A glutamate projects from a helix of the acyl carrier protein of Micromonospora, facing a pair of arginines on a nanobody. Around it lie polar side chains, a small hydrophobic patch and, farther along, the target's own arginines.

Target sequence: MPEHPTHPLLTVANFVEVFETCYRSVTRIDRSVAPTDRLQDLRIDSLHLMEILVALEEHYRIRLVDNEEVARVESVSELHHLVAQQLDERAEAA

Starting nanobody: QVQLVESGGGLVQAEGSLRLSCLVSGDLFSGALIGWYRQAPGKQREFVARILTAGIIDYADSVRGRFTISKDNSKKTLYLQMGSLQPEDTAVYYCRLNHEEDYWGQGTQVTVSS

Backbone model:
Amino acid sequence: MPEHPTHPLLTVANFVEVFETCYRSVTRIDRSVAPTDRLQDLRIDSLHLMEILVALEEHYRIRLVDNEEVARVESVSELHHLVAQQLDERAEAA
Amino acid sequence: QVQLVESGGGLVQAEGSLRLSCLVSGDLFSGALIGWYRQAPGKQREFVARILTAGIIDYADSVRGRFTISKDNSKKTLYLQMGSLQPEDTAVYYCRLNHEEDYWGQGTQVTVSS
């Protein structure tokens, strides 16, 4: 029997914790992150964002940096949606 | 199913050191965000340290520089090396694994005497 009988969906809460871990590590800014936070309001520059995206790619084993949809992402919850979509596409391709 | 078992807690004098371990049963260890939380008497549970699959590490400011988190994937074990311990570090320390769901250990008591 599978150890996870229901197929996993990446919840926004679990994603936000991973994002927050990457954000705090990259920026050294001690703040909580909420799903509704806009990326522009997190006091990050383009290098910080790139480092966060690379960390997310490594953690989830997905492609983000070269994904053209990343340029349209404005909030943490929208990034969650894109990551969840990439995880679904990876699972279907496997 | 995933089980987390903490060990290594105990009584230690101020400025002393302890090393906590969290043994994880099951297959989720290497693919998860795993970390340590603590709860002091009469307080809310708080984040201490966590580590991602890629080795990205985050510490609460109150422990940065004094505590070191690490993991050994082959032993499925998470560690917390605690140094320069103070009475304010007295708490039950919990191992947490965040994947699709949250998994918590039973906790291990750390008591720092002044």

Residues are numbered sequentially along each chain, without an antibody numbering scheme. Every structure and effect on binding here is a computed estimate, and none has been measured.

That glutamate is the target's Glu17. It forms salt bridges with the binder's Arg50 in CDR2 and Arg96 in CDR3. Nearby, the binder's Leu33 and Leu52 rest on target Val18, and its Asp58 pairs with target Arg24. Each design changes the template, the best binder so far, which is initially the starting nanobody.

Changing arginine 50 to tyrosine, aspartate 58 to histidine and tyrosine 103 to asparagine puts the first design far behind in the prediction. It has no reliable placement on the target. In the template, Arg50 bridges the target's Glu17 and Glu20 and hydrogen-bonds to Thr21, Asp58 pairs with target Arg24, and Tyr103 makes no steady contact. Replacing complementary charges with bulky rings is a plausible cause, though the changes cannot be separated.

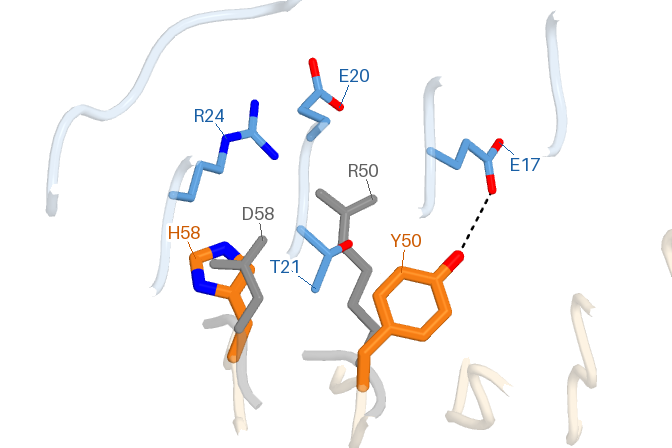
Arginine 50 to tyrosine and aspartate 58 to histidine, with old side chains gray, new ones orange and the target's Glu17, Glu20, Thr21 and Arg24 blue. Dashes in these pictures mark polar contacts in a single prediction; a bond that most other predictions lack is treated as absent in the text.

The next design takes alanine 32 to serine, glycine 55 to serine and isoleucine 57 to threonine, and comes out far ahead in the prediction. In CDR2, Thr57 makes a backbone hydrogen bond to target Ser25, which isoleucine only grazed, and Ser55 now brushes the same residue. Ser32, like alanine, just reaches target His59. The unchanged binder Ile56 gains packing on the target's Thr21 and Cys22, suggesting a better-seated loop that outweighs the loss of the binder's Thr53 bond to His59 and Asn98 packing on Asn14. This design becomes the template.

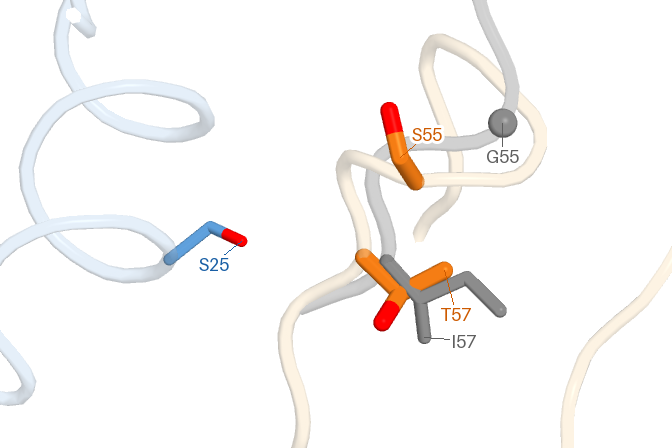
Isoleucine 57 to threonine and glycine 55 to serine beside the target's Ser25.

Arginine 50 to tryptophan, isoleucine 56 to valine, aspartate 58 to alanine and arginine 96 to leucine together fall far behind in the prediction. No dependable complex emerges. The changes remove the binder's salt bridges to Glu17, Glu20 and Arg24, and shorten the side chain lying on the target's Thr21, Cys22, Ser25 and Ala55. Greasy groups are probably poor partners for such a charged surface.

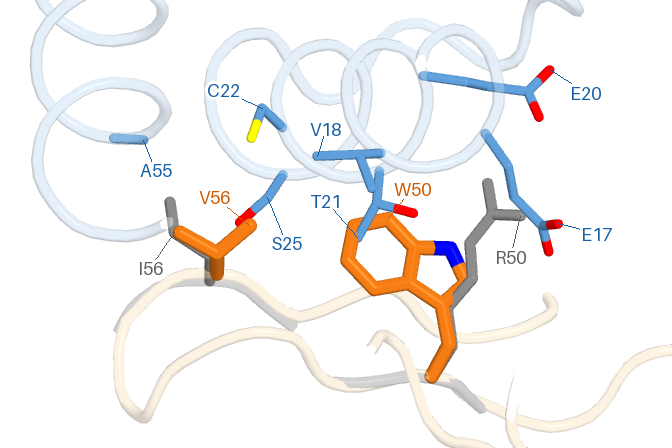
Arginine 50 to tryptophan and isoleucine 56 to valine, laid onto the template's pose, with target Glu17, Val18, Glu20, Thr21, Cys22, Ser25 and Ala55.

With arginine 96 to lysine alone, the design comes out behind in the prediction. Lysine keeps the salt bridge to target Glu17, and binder Arg50 gains packing there, but the binder's Leu52 leaves Val18 and its Ile56 leaves Thr21. Charge alone seems insufficient: arginine's longer reach and flat guanidinium group may hold the surfaces in better register.

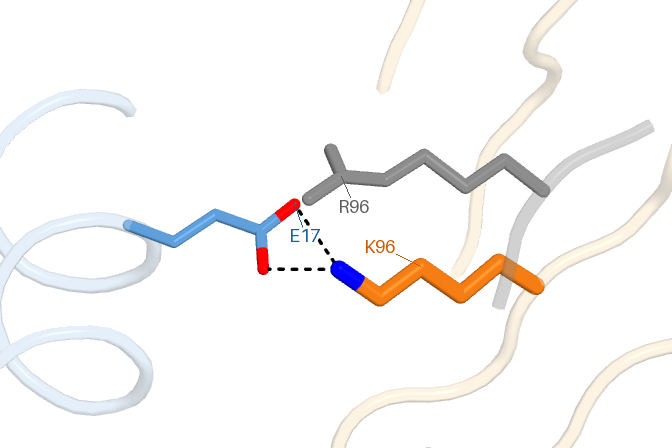
Arginine 96 to lysine beside the target's Glu17.

Leucine 33 to isoleucine, isoleucine 56 to proline, asparagine 98 to glutamate and histidine 99 to aspartate leave the design far behind in the prediction. Its position on the target is uncertain. In the template, Leu33 rests on the target's Glu17 and Thr21, Ile56 covers the patch around Cys22, Asn98 hydrogen-bonds to Glu17, and His99 skims Asn14. Proline could distort CDR2, while new acids in CDR3 could repel Glu17.

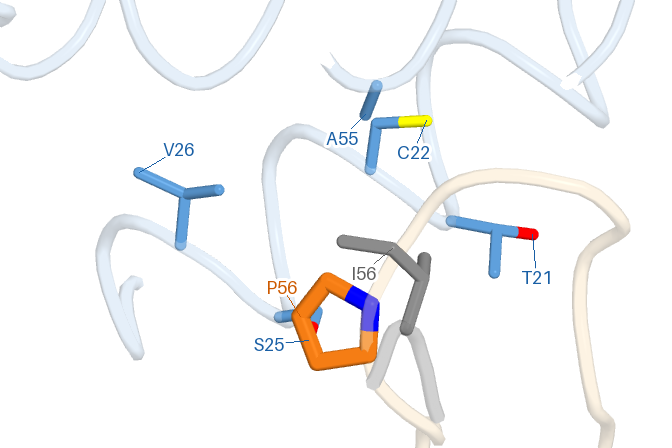
Isoleucine 56 to proline, laid onto the template's pose, with target Thr21, Cys22, Ser25, Val26 and Ala55.

Glycine 31 to isoleucine, in CDR1, comes out ahead in the prediction. Either residue only grazes target His59, and binder Asn98 loses its hydrogen bond to Glu17, so the contacts do not explain the gain. A branched side chain might stiffen the loop. Ile31 joins the template.

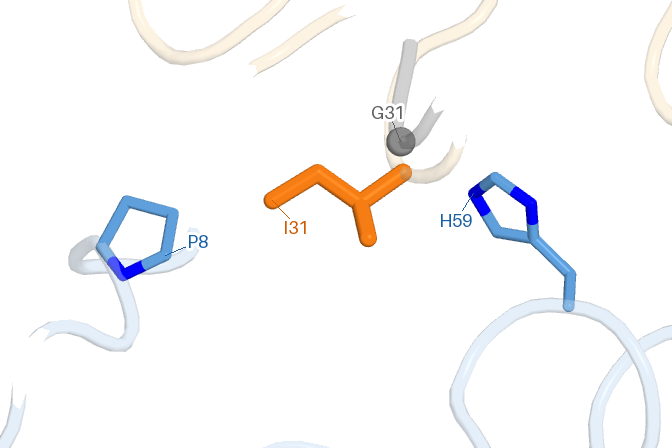
Glycine 31 to isoleucine near the target's Pro8 and His59.

The prediction places isoleucine 31 to valine, serine 32 to alanine and asparagine 98 to leucine behind the template. The binder shifts. Val31 gains a backbone hydrogen bond to target His59 and packs on target Arg61, while position 32 still only brushes His59. Leu98 trades a hydrogen bond to target Asn14 for packing on Asn14, Glu17 and Val18. Meanwhile the binder's Leu52, Ile56 and Thr57 lose contact with Val18, Ala55 and Ser25 respectively. The new contacts apparently fail to repay this loosening of CDR2.

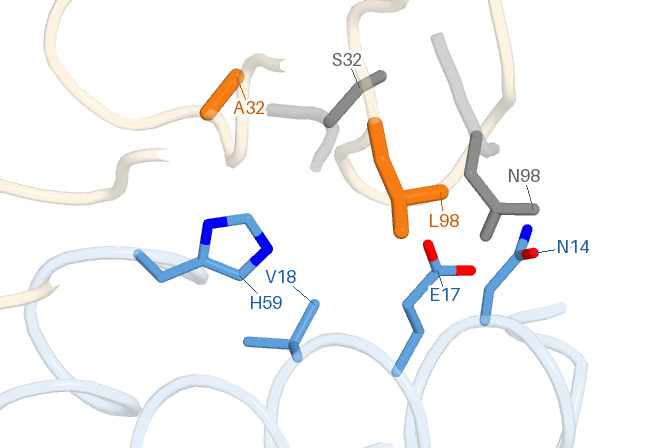
Asparagine 98 to leucine and serine 32 to alanine, with target Asn14, Glu17, Val18 and His59.

A design combining leucine 28 to isoleucine, serine 32 to leucine, threonine 57 to lysine and asparagine 98 to tyrosine ends up far behind in the prediction. It finds no trustworthy orientation. Leu28 has no steady contact in the template, but Ser32, Thr57 and Asn98 sit by the target's His59, Ser25 and Asn14. Enlarging all of these may crowd the interface.

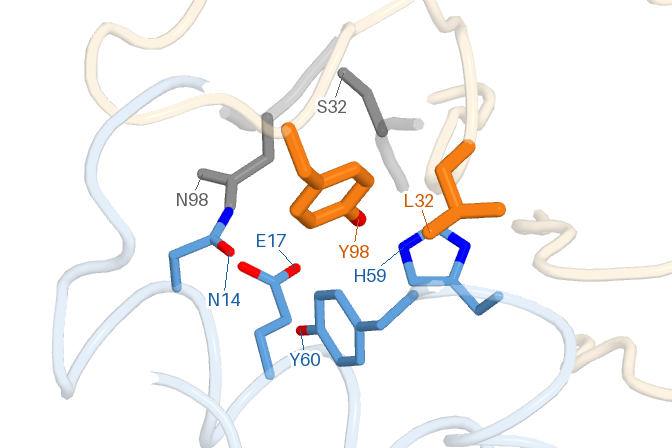
Serine 32 to leucine and asparagine 98 to tyrosine, laid onto the template's pose, with target Asn14, Glu17, His59 and Tyr60.

Isoleucine 34 to leucine, threonine 53 to serine, asparagine 98 to serine and glutamate 100 to aspartate bring the design out ahead in the prediction. Ser98 preserves the hydrogen bond to target Asn14 with a smaller side chain. Ser53 and Asp100 give up packing on the target's Glu58 and Leu9, and position 34 stays out of contact. No new contact accounts for the gain, though shorter acidic Asp100 may sit more comfortably away from hydrophobic Leu9. All these changes enter the template.

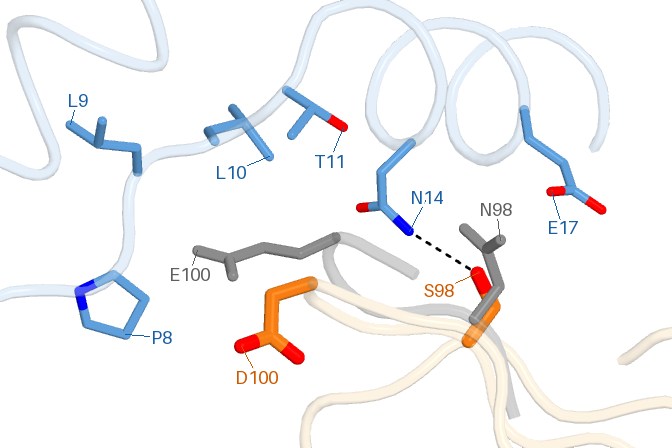
Glutamate 100 to aspartate and asparagine 98 to serine, with target Pro8, Leu9, Leu10, Thr11, Asn14 and Glu17.

Next come serine 32 to alanine, alanine 54 to proline, threonine 57 to isoleucine and serine 98 to asparagine, which land behind in the prediction. Ala32 loses a faint touch on target His59, and position 54 remains out of contact. Ile57 keeps the backbone bond to target Ser25, so that bond does not require threonine, and Asn98 still bonds to Asn14. Such similar contacts leave the setback unexplained.

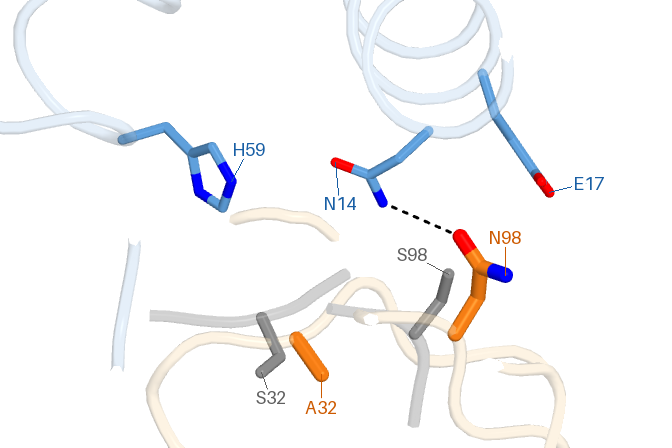
Serine 98 to asparagine and serine 32 to alanine, with target Asn14, Glu17 and His59.

On its own, arginine 96 to glutamate comes out far behind in the prediction. The salt bridge to target Glu17 gives way to neighbouring negative charges, and binder Asp102 also ends up near Glu17. Binder Ser98 gains a hydrogen bond there, while Arg50 loses packing on target Thr21. Repulsion in place of attraction is the likely cause.

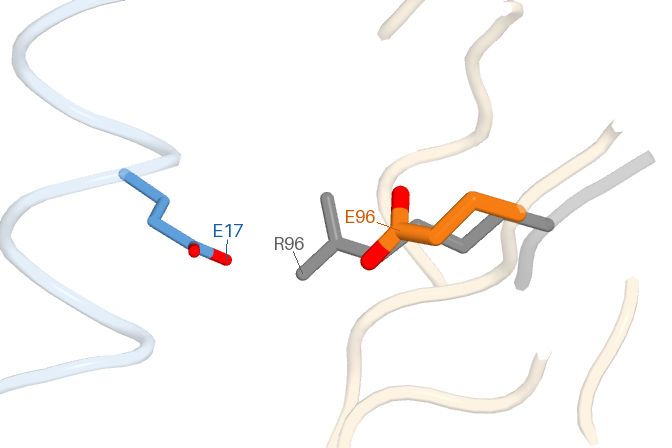
Arginine 96 to glutamate beside the target's Glu17.

Histidine 99 to phenylalanine finishes about level in the prediction. This CDR3 position exchanges a backbone hydrogen bond to target Asn14 for packing on the target's Pro8, Leu9, Leu10 and Leu87. CDR1 gains contacts too, but binder Tyr59 loses its backbone bond to target Arg24. The ring suits those nonpolar neighbours, yet gains and losses seem to cancel. The template keeps His99.

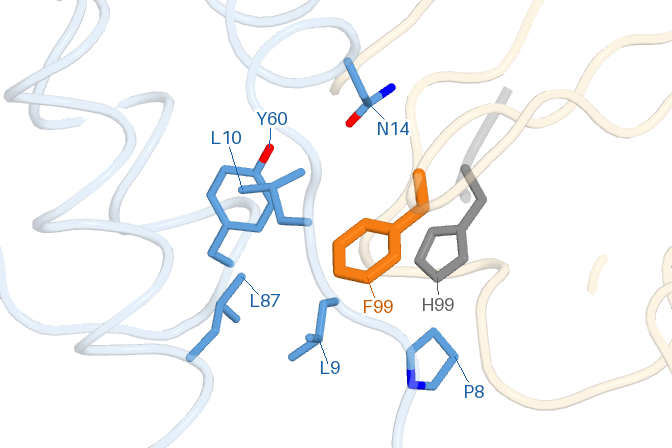
Histidine 99 to phenylalanine, with target Pro8, Leu9, Leu10, Asn14, Tyr60 and Leu87.

Changing arginine 50 to asparagine, serine 55 to arginine, aspartate 58 to serine and tyrosine 59 to tryptophan sets the design behind in the prediction. Asn50 still hydrogen-bonds to target Thr21 but loses the salt bridges to Glu17 and Glu20. Ser58 touches target Arg24 without pairing charges, and Trp59 loses the backbone bond to Arg24, merely grazing Arg28. Arg55 adds a salt bridge to target Glu58 and a backbone bond to Ser25. These apparently compensate only partly, although the complex survives without Arg50 and Asp58.

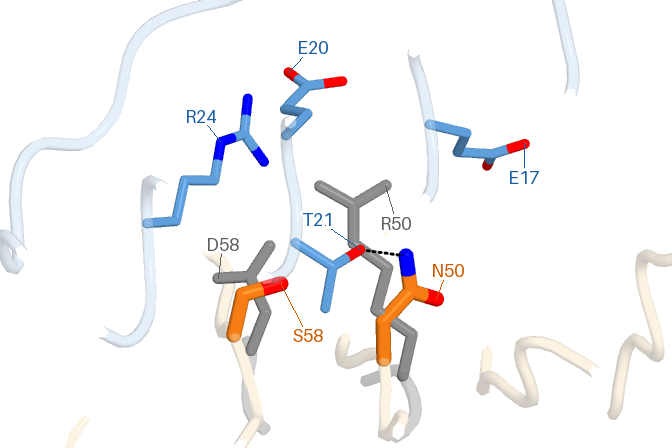
Arginine 50 to asparagine and aspartate 58 to serine, with target Glu17, Glu20, Thr21 and Arg24.

Isoleucine 31 to aspartate, leucine 33 to glutamine, isoleucine 56 to glutamine and threonine 57 to serine come out far behind in the prediction. The binder has no convincing placement. In the template, Ile31 skims target His59, Thr57 bonds to Ser25, and Leu33 and Ile56 both press on Thr21. Polar amides probably replace that hydrophobic packing poorly, since they are costly to take out of water.

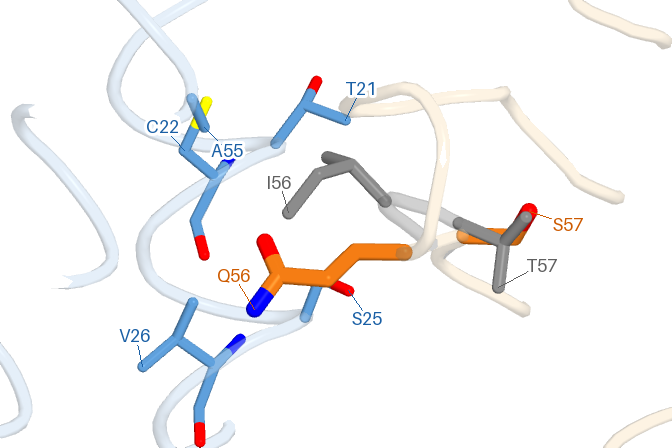
Isoleucine 56 to glutamine and threonine 57 to serine, laid onto the template's pose, with target Thr21, Cys22, Ser25, Val26 and Ala55.

Arginine 96 to tyrosine, alone, falls behind in the prediction. A hydrogen bond replaces the salt bridge to target Glu17. Binder Ser98 also bonds to Glu17, but binder Asp102 now lies close to that like charge. A neutral donor seems a partial substitute, less harmful than glutamate but unable to balance the acid.

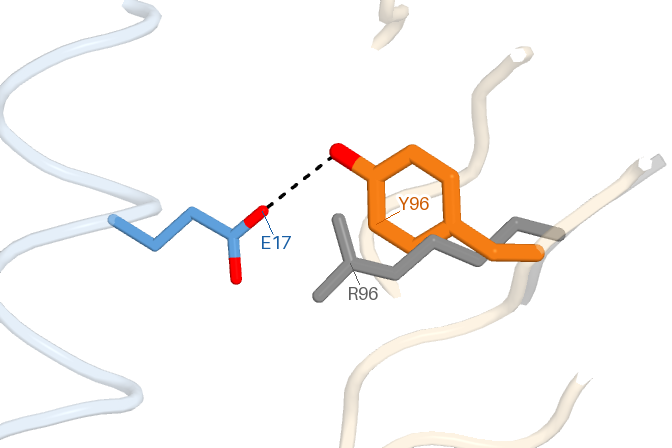
Arginine 96 to tyrosine beside the target's Glu17.

With isoleucine 31 to histidine, leucine 33 to lysine and arginine 50 to asparagine, the design is far behind in the prediction. No credible arrangement appears. The changes alter a light contact with target His59, put a charge where leucine packs on Glu17 and Thr21, and remove salt bridges to Glu17 and Glu20. Asn50 allowed a complex earlier, so suspicion falls on the CDR1 changes or the combination.

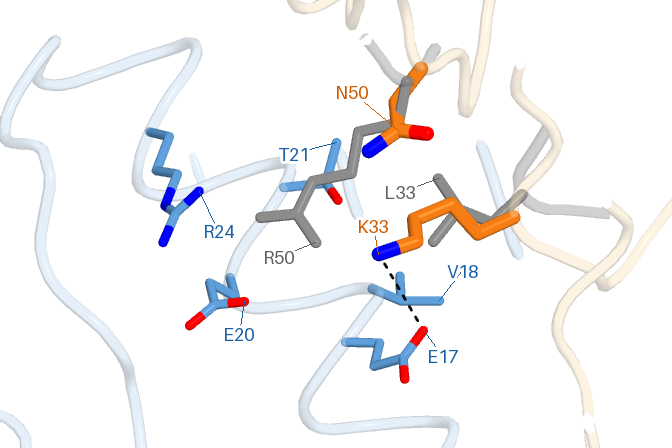
Leucine 33 to lysine and arginine 50 to asparagine, with target Glu17, Val18, Glu20, Thr21 and Arg24.

Isoleucine 56 to arginine, a single change, comes out far behind in the prediction. Arginine keeps contact with target Ala55 and gains a salt bridge to Glu58, but abandons Thr21, Cys22 and Ser25. Binder Leu52 picks up Thr21, while Thr57 loses its backbone bond to Ser25. Snug hydrophobic packing appears to be worth much more here than an added charge pair.

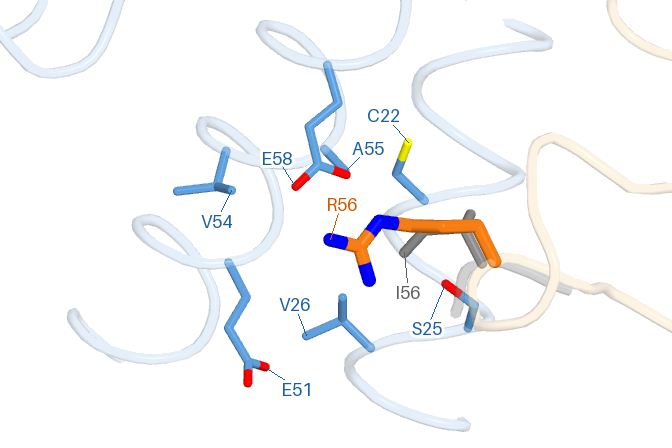
Isoleucine 56 to arginine, with target Cys22, Ser25, Val26, Glu51, Val54, Ala55 and Glu58.

The best design overall is the template carrying Ile31, Ser32, Leu34, Ser53, Ser55, Thr57, Ser98 and Asp100. It comes out far ahead of the starting nanobody in the prediction, with a confidently modelled interface.

Final nanobody: QVQLVESGGGLVQAEGSLRLSCLVSGDLFSISLLGWYRQAPGKQREFVARILSASITDYADSVRGRFTISKDNSKKTLYLQMGSLQPEDTAVYYCRLSHDEDYWGQGTQVTVSS

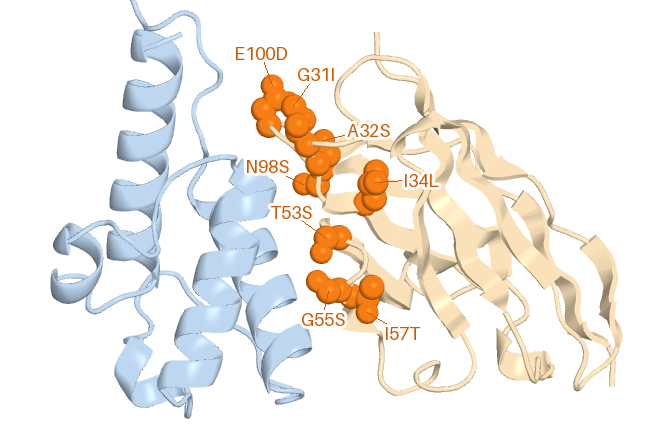
The whole final complex, with the target pale blue, the binder pale orange and side chains that differ from the start as orange spheres.

For this target, the predictions favor arginine at binder position 96 against Glu17, and a compact hydrophobic isoleucine at 56 on Thr21, Cys22, Ser25 and Ala55. Single changes support both. Combined changes suggest keeping the binder's Arg50 against Glu17 and Glu20, Asp58 against Arg24, and Leu33 on Glu17 and Thr21. Binder Leu52 completes the packing on Val18 and His59, while positions 57 and 59 make backbone bonds to Ser25 and Arg24. A small polar residue at 98 suits target Asn14, and isoleucine is favored over glycine at 31 for reasons that remain unclear.

The predictions disfavor an acid at 96 and arginine at 56 most clearly. Less certainly, they argue against polar replacements for Leu33, bulky rings at 50, and new peripheral contacts that pull CDR2 away from the target's helix.